# Reading side-chain swaps in a minibinder for a PTS IIB component

The target, the IIB component of a bacterial phosphotransferase system (PTS): MSKIVLTRVDSRLIHGQVVTKWLQQSGANEILVVSDELEQDEFLQSIYLMAAPPGVSVVIKGIESAKEYWESQEKEEKKVLFLVPDLTTLKAMVDQEIIKEEIQVGGLGGGPNRKNVLKNINLSEEDVAILTELLTKGIHVFFQAIPEENPLPIQKLIEKYQSL

The starting design, an 88-residue minibinder: DELMEEMEEILEEVEEIIKEIDDPDIKEAMEELLKEFKRLYRRWLRRAANDKLLSYALDALEMFLLNIYKEAKKIMKEREEREERERQ

The site includes helical target residues F43, L44, S46, I47, Y48, M50 and A51, with R12, I14, H15, G16, D41, A52 and P53 in loops. The binder faces it with its second and third helices and the loop between them.

All structures and binding changes here are computed, and none is measured. Swaps are always in the binder, and each variant is compared with the baseline, the best design so far.

## Variant 1

How does A57L/N67R compare with the starting design?

Prediction: It is far less likely to bind, by the model. In the binder's third helix, A57 rests against target I47, and N67 hydrogen-bonds to the backbone of target M50, A51 and A52. The variant has no reliable placement. Either larger side chain might crowd a close fit.

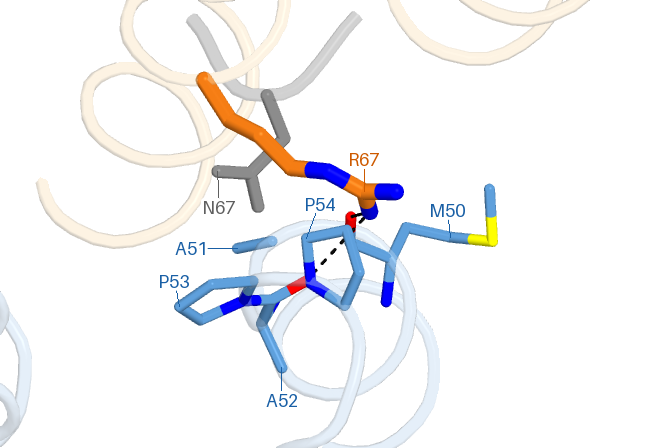
N67R near target M50, A51 and A52, with the old side chain gray, the new one orange and target residues blue. In every panel, a dashed line is a polar contact in that particular model; only those that persist from model to model count as bonds in the text.

## Variant 2

What does L40D/A60I do?

Prediction: The pair is expected to reduce affinity sharply. L40, in the binder's second helix, lies across target F43, S46 and I47, while binder A60 meets target Y48. No dependable complex emerges. Aspartate brings charge to a largely nonpolar patch, and branched isoleucine may need more room than position 60 offers.

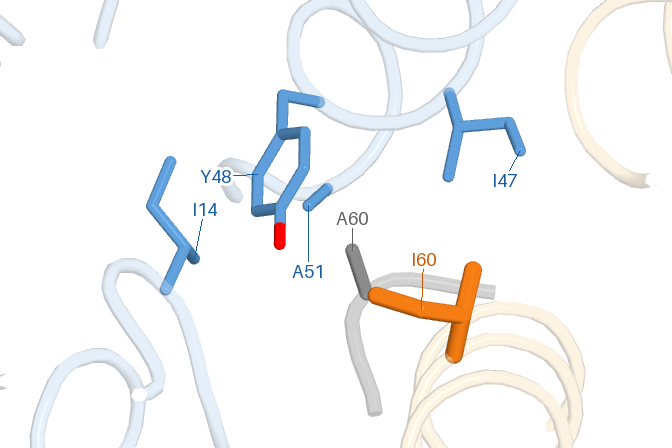
A60I, overlaid on the baseline's pose, beside target I14, I47, Y48 and A51.

## Variant 3

How does L40V/L61F fare?

Prediction: It ranks far worse, and its position on the target is uncertain. Both of the binder's original leucines contact target I47. Valine is shorter and phenylalanine bulkier, so shape may matter here as well as hydrophobicity.

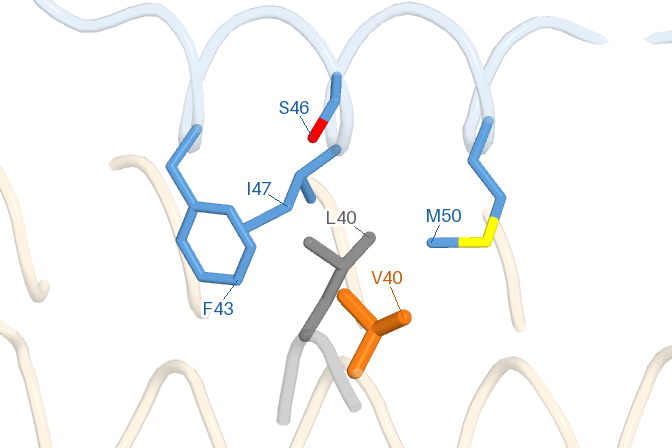
L40V with target F43, S46, I47 and M50.

## Variant 4

What follows from M63H/N67F?

Prediction: This variant is predicted to bind much worse. Binder M63 nestles among target H15, G16, V19 and A51, and histidine is stiffer and more polar. Phenylalanine cannot supply the side-chain hydrogen bonds of binder N67. Either swap could explain why no convincing binding mode is found.

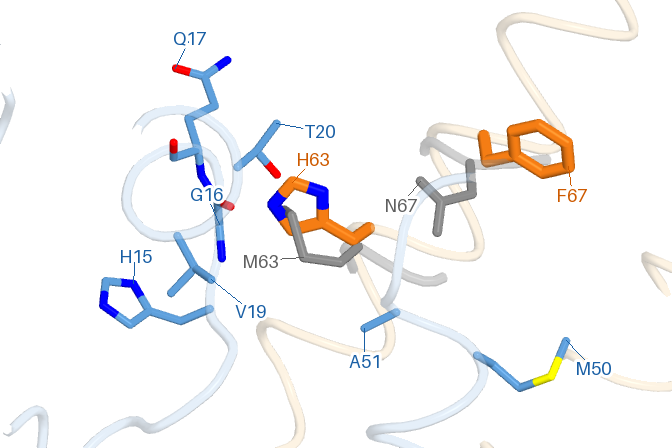
M63H/N67F near target H15, G16, V19, M50 and A51.

## Variant 5

What is the effect of L53M/A60P?

Prediction: The pair is expected to enhance affinity and becomes the baseline. In the binder's loop, M53 keeps leucine's contact with target E37. Binder P60 touches target I47 as well as the Y48 that alanine reached. Proline often disrupts helices, but near the start of one its compact ring may fill space at little cost. The swaps' separate contributions are unknown.

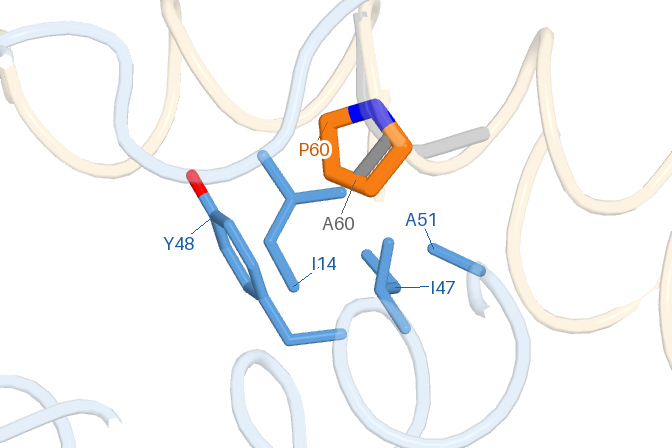
A60P beside target I14, I47, Y48 and A51.

## Variant 6

Where does L54E/L61A rank?

Prediction: It ranks far worse, with no trustworthy pose. In the baseline, binder loop residue L54 leans on target F43 and L44, and binder L61 on target I47. Glutamate adds negative charge near target D41, while alanine shortens the reach toward I47. Both plausibly weaken the nonpolar contact.

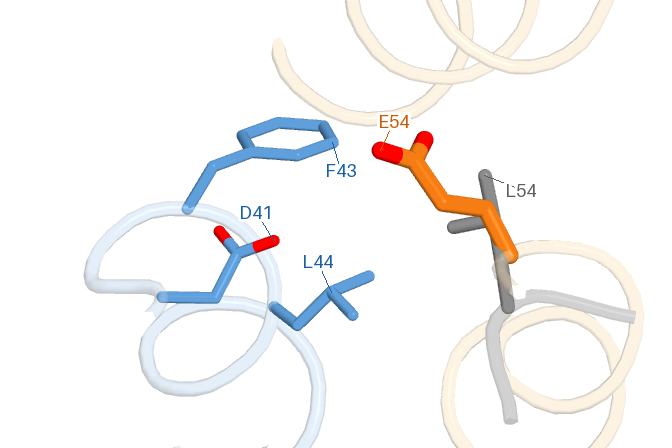
L54E near target D41, F43 and L44.

## Variant 7

How does the model judge L40A/D59M?

Prediction: The pair is computed to be strongly unfavorable. D59, in the binder's third helix, forms a salt bridge with target R12 and touches target H15. Methionine has no charge to pair with arginine, and alanine removes most of binder L40's nonpolar surface. The model cannot place the variant with confidence.

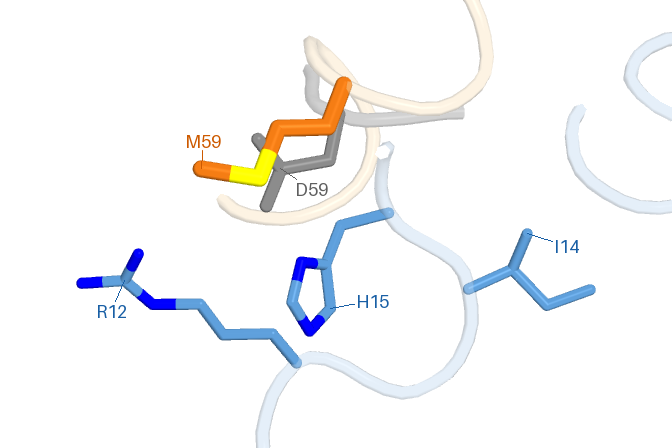
D59M with target R12, I14 and H15.

## Variant 8

What happens with D51N/L61T?

Prediction: Binding becomes much less likely, by the model, and the docking is unresolved. Binder loop residue D51 sits near target E37, a like charge, so asparagine might ease repulsion. Threonine, however, is shorter and more polar than the leucine meeting target I47. That cost may dominate, though neither swap is tested alone.

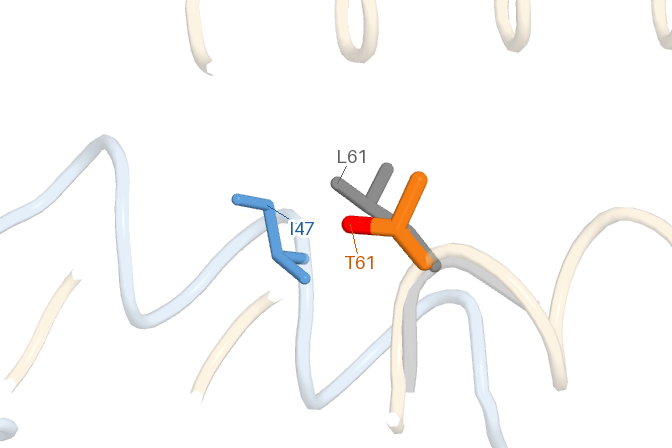
L61T beside target I47.

## Variant 9

How does M53A/L54P compare with the baseline?

Prediction: It is predicted to bind better, and both swaps carry forward. Binder A53 gives up methionine's contact with target E37, and binder P54 keeps target L44 but releases F43. Elsewhere, binder W44 gains target F43, while binder Y56 leaves target S11 and R12. These exchanges do not clearly explain the gain, although proline may stiffen the loop in a useful shape.

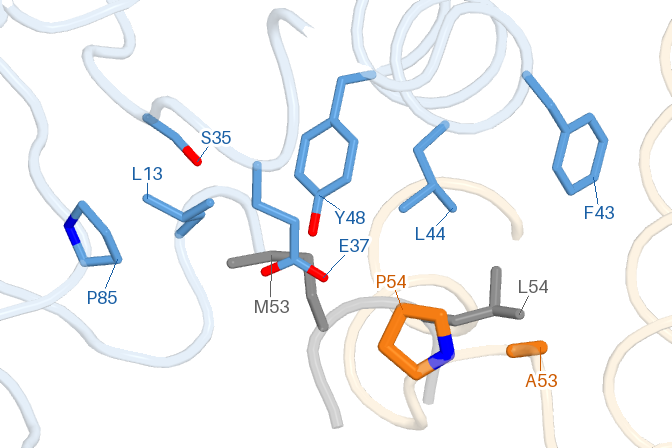
M53A/L54P near target E37, F43, L44 and Y48.

## Variant 10

What does Y56W/D59K do?

Prediction: A large reduction in affinity is expected. Binder Y56 now hydrogen-bonds to target E37 and rests on target Y48, and tryptophan is larger and lacks its hydroxyl. Lysine replaces the acidic partner of target R12 with a like charge. No credible pose remains, and charge repulsion is one plausible cause.

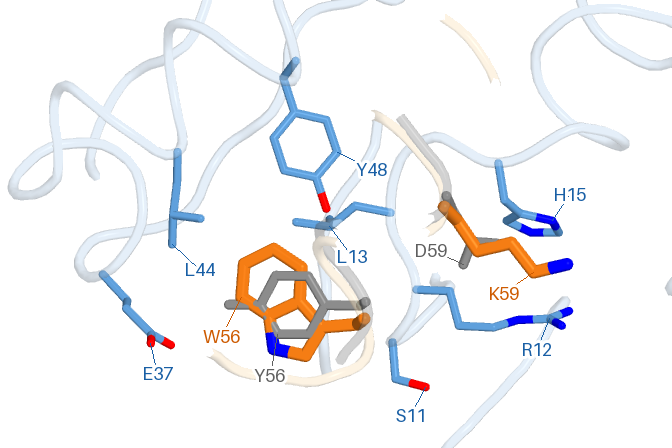
Y56W/D59K with target R12, H15, E37 and Y48.

## Variant 11

How does L40T/R43M fare?

Prediction: It ranks far worse. In the binder's second helix, T40 retains target F43 and I47 but loses S46, and M43 touches target F43 as arginine did. Binder N67 also loses its hydrogen bond to target A51. Threonine may cover the nonpolar patch less well than leucine, though the contact changes look modest for so large a drop.

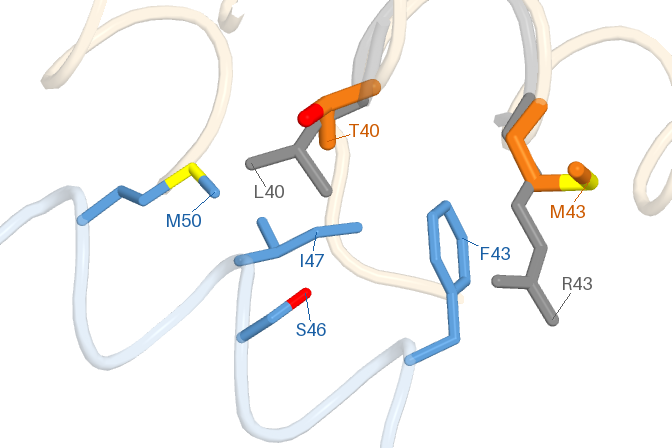
L40T/R43M against target F43, S46, I47 and M50.

## Variant 12

What comes of P60G/M63G?

Prediction: The variant is predicted to bind far worse. Binder P60 sits against target I47 and Y48, and binder M63 against target H15, G16, V19 and A51. G60 only grazes its surroundings, and G63 just brushes A51. Removing both side chains probably leaves gaps, and glycine may also loosen the helix.

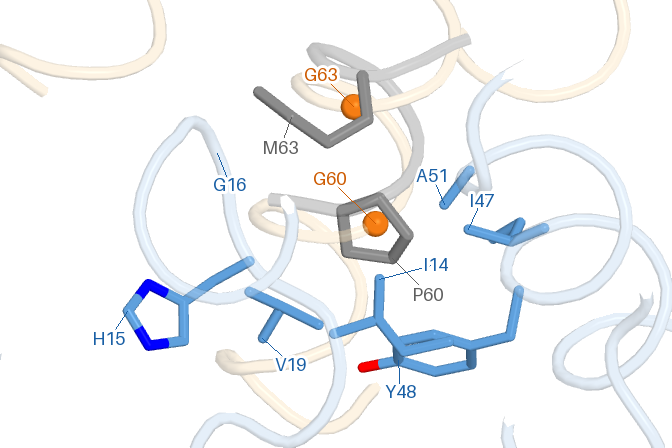
P60G/M63G near target H15, G16, V19, I47, Y48 and A51.

## Variant 13

What is the effect of R43L/D59W?

Prediction: The swaps are computed to be highly unfavorable. Binder L43 preserves the contact with target F43. Binder W59 still meets target H15, but the salt bridge to R12 is gone, as is binder N67's hydrogen bond to target M50. Methionine, lysine and tryptophan at 59 all appear in poorly ranked pairs, which suggests that the negative charge matters.

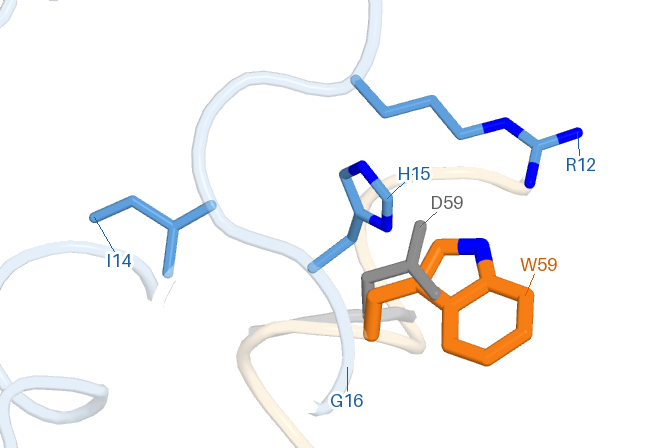
D59W beside target R12, I14, H15 and G16.

## Variant 14

How does the model judge I17V/Y56S?

Prediction: It is more likely to bind, by the model, and becomes the baseline. Position 17, in the binder's first helix, has no lasting target contact with either residue. Binder S56 loses tyrosine's hydrogen bond to target E37 and only skims target Y48. The contacts do not explain the improvement, but they suggest the tyrosine is dispensable.

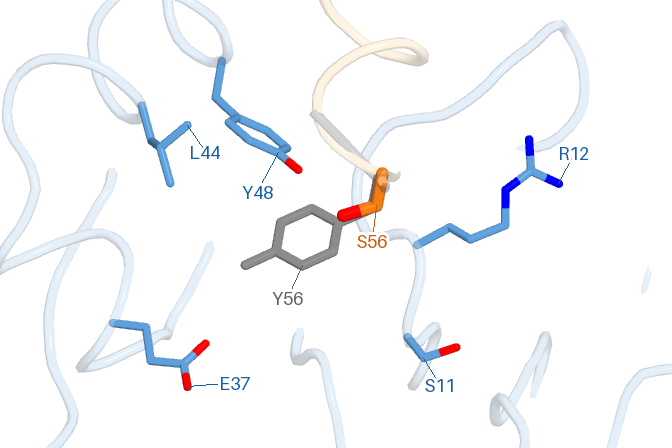
Y56S with target R12, E37, L44 and Y48.

## Variant 15

Where does A53M/N67Q rank?

Prediction: It ranks far worse. Binder M53 reaches target F43 and L44, where alanine made no steady contact. Binder Q67 keeps asparagine's hydrogen bonds to the backbone of target A51 and A52. Binder L40, however, trades target S46 and I47 for M50. The longer side chains may shift the binder into a poorer fit despite the added loop contacts.

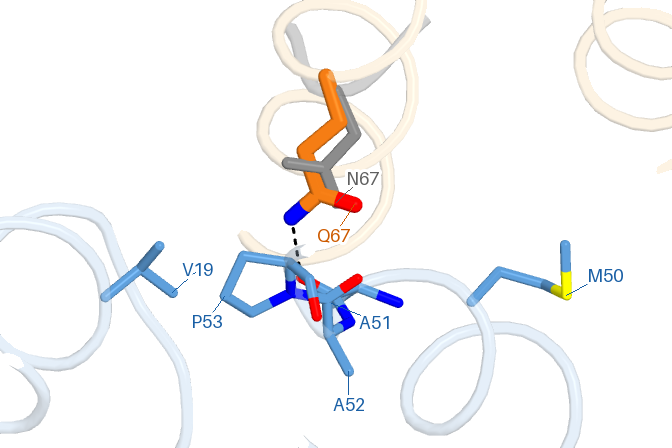
N67Q near target M50, A51, A52 and P53.

## Variant 16

What follows from A53M/E86G?

Prediction: The pair is expected to reduce affinity. Binder M53 makes only glancing contact with target L44, and binder P54 loses its own contact there. Position 86, at the far end of the binder's third helix, stays clear of the target before and after. Methionine, acceptable in the earlier loop, may fit poorly beside proline.

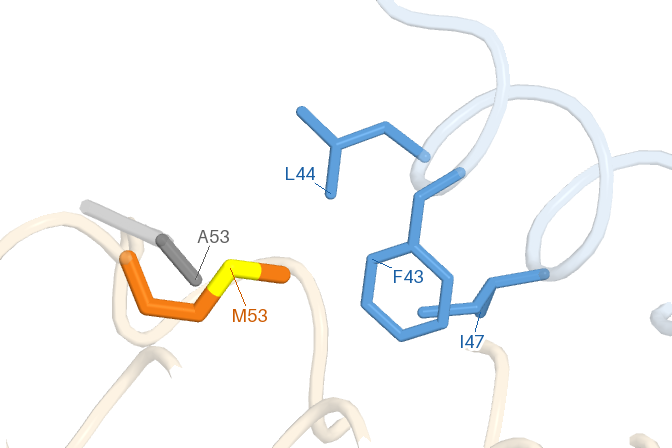
A53M beside target F43, L44 and I47.

## Variant 17

What happens with M7I/M63V?

Prediction: It is predicted to bind about as well, so the baseline stays. Position 7, in the binder's first helix, makes no steady target contact either way. In this baseline, binder M63 touches target G16 and A51, whereas V63 touches H15, V19 and A51. Binder L40 exchanges target S46 for M50, and binder N67 loses its hydrogen bond to target A52. The gains and losses may cancel.

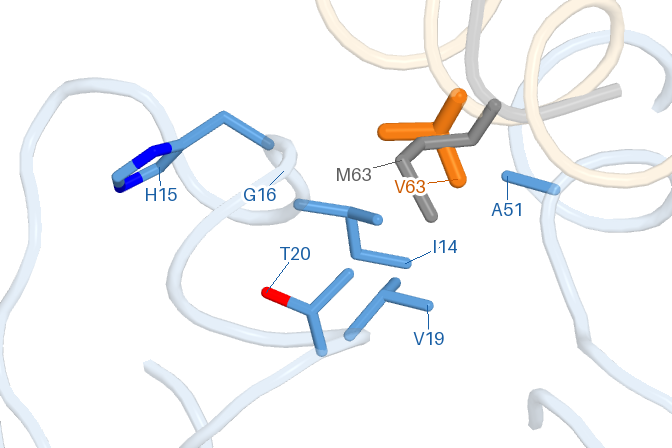
M63V among target H15, G16, V19 and A51.

## Variant 18

How does M63V/E86G compare with the baseline?

Prediction: It ranks about the same and is not carried forward. Binder V63 again meets target H15, V19 and A51, with the same shifts at binder L40 and N67, and G86 stays off the interface. Valine thus appears tolerated at 63. E86G also looks harmless here, which points to A53M as the likelier cause of the decline in variant 16.

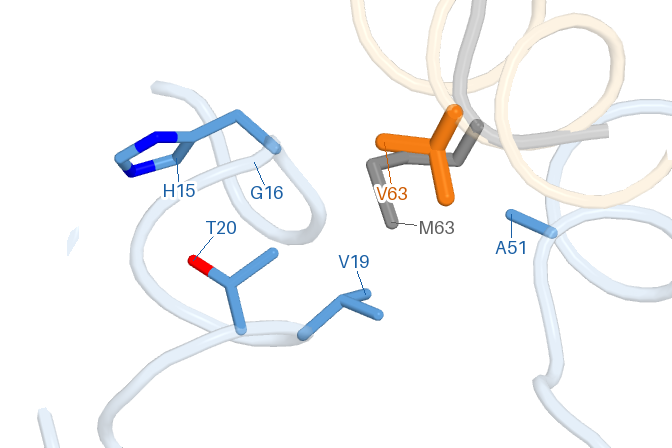
M63V with target H15, G16, V19, T20 and A51.

## What this target wants from a binder

The best design is variant 14, which carries I17V, L53A, L54P, Y56S and A60P. It is predicted to bind far better than the starting design, with a confidently modelled interface.

Its sequence: DELMEEMEEILEEVEEVIKEIDDPDIKEAMEELLKEFKRLYRRWLRRAANDKAPSSALDPLEMFLLNIYKEAKKIMKEREEREERERQ

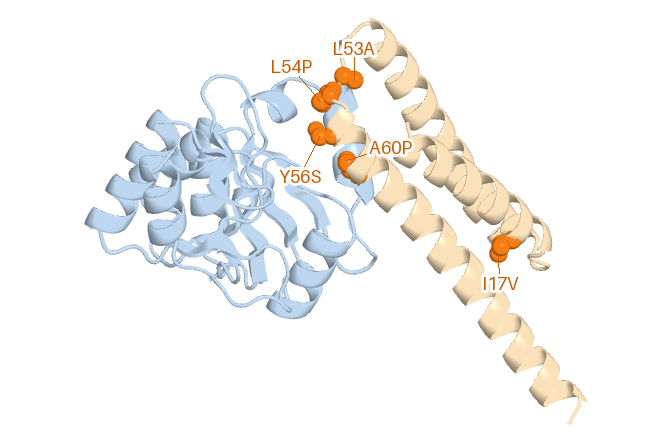
The whole final complex, with the target pale blue, the binder pale orange and side chains that differ from the start as orange spheres.

The predictions favor close nonpolar coverage of the target helix from F43 to A51. Binder L40, R43 and W44 cover target F43; binder L40, W44, P60 and L61 surround target I47; and binder F64 meets target M50. Leucine is the best-supported choice at binder positions 40 and 61, with compact proline at 60 and methionine or valine at 63. The binder's loop and the start of its third helix do best with A53, P54 against target L44, and a small S56.

Around this patch, the favored design pairs binder D59 with target R12 and binder R47 with target D41, while binder N67 hydrogen-bonds to the backbone of target A51 and A52.

Because every variant changes two positions, the warnings for individual residues are inferences. The predictions argue against shorter or polar side chains at binder 40 and 61, an aromatic ring at 61, losing the acid at 59, glycines at 60 and 63, anything larger than asparagine at 67, and methionine at 53 once proline occupies 54.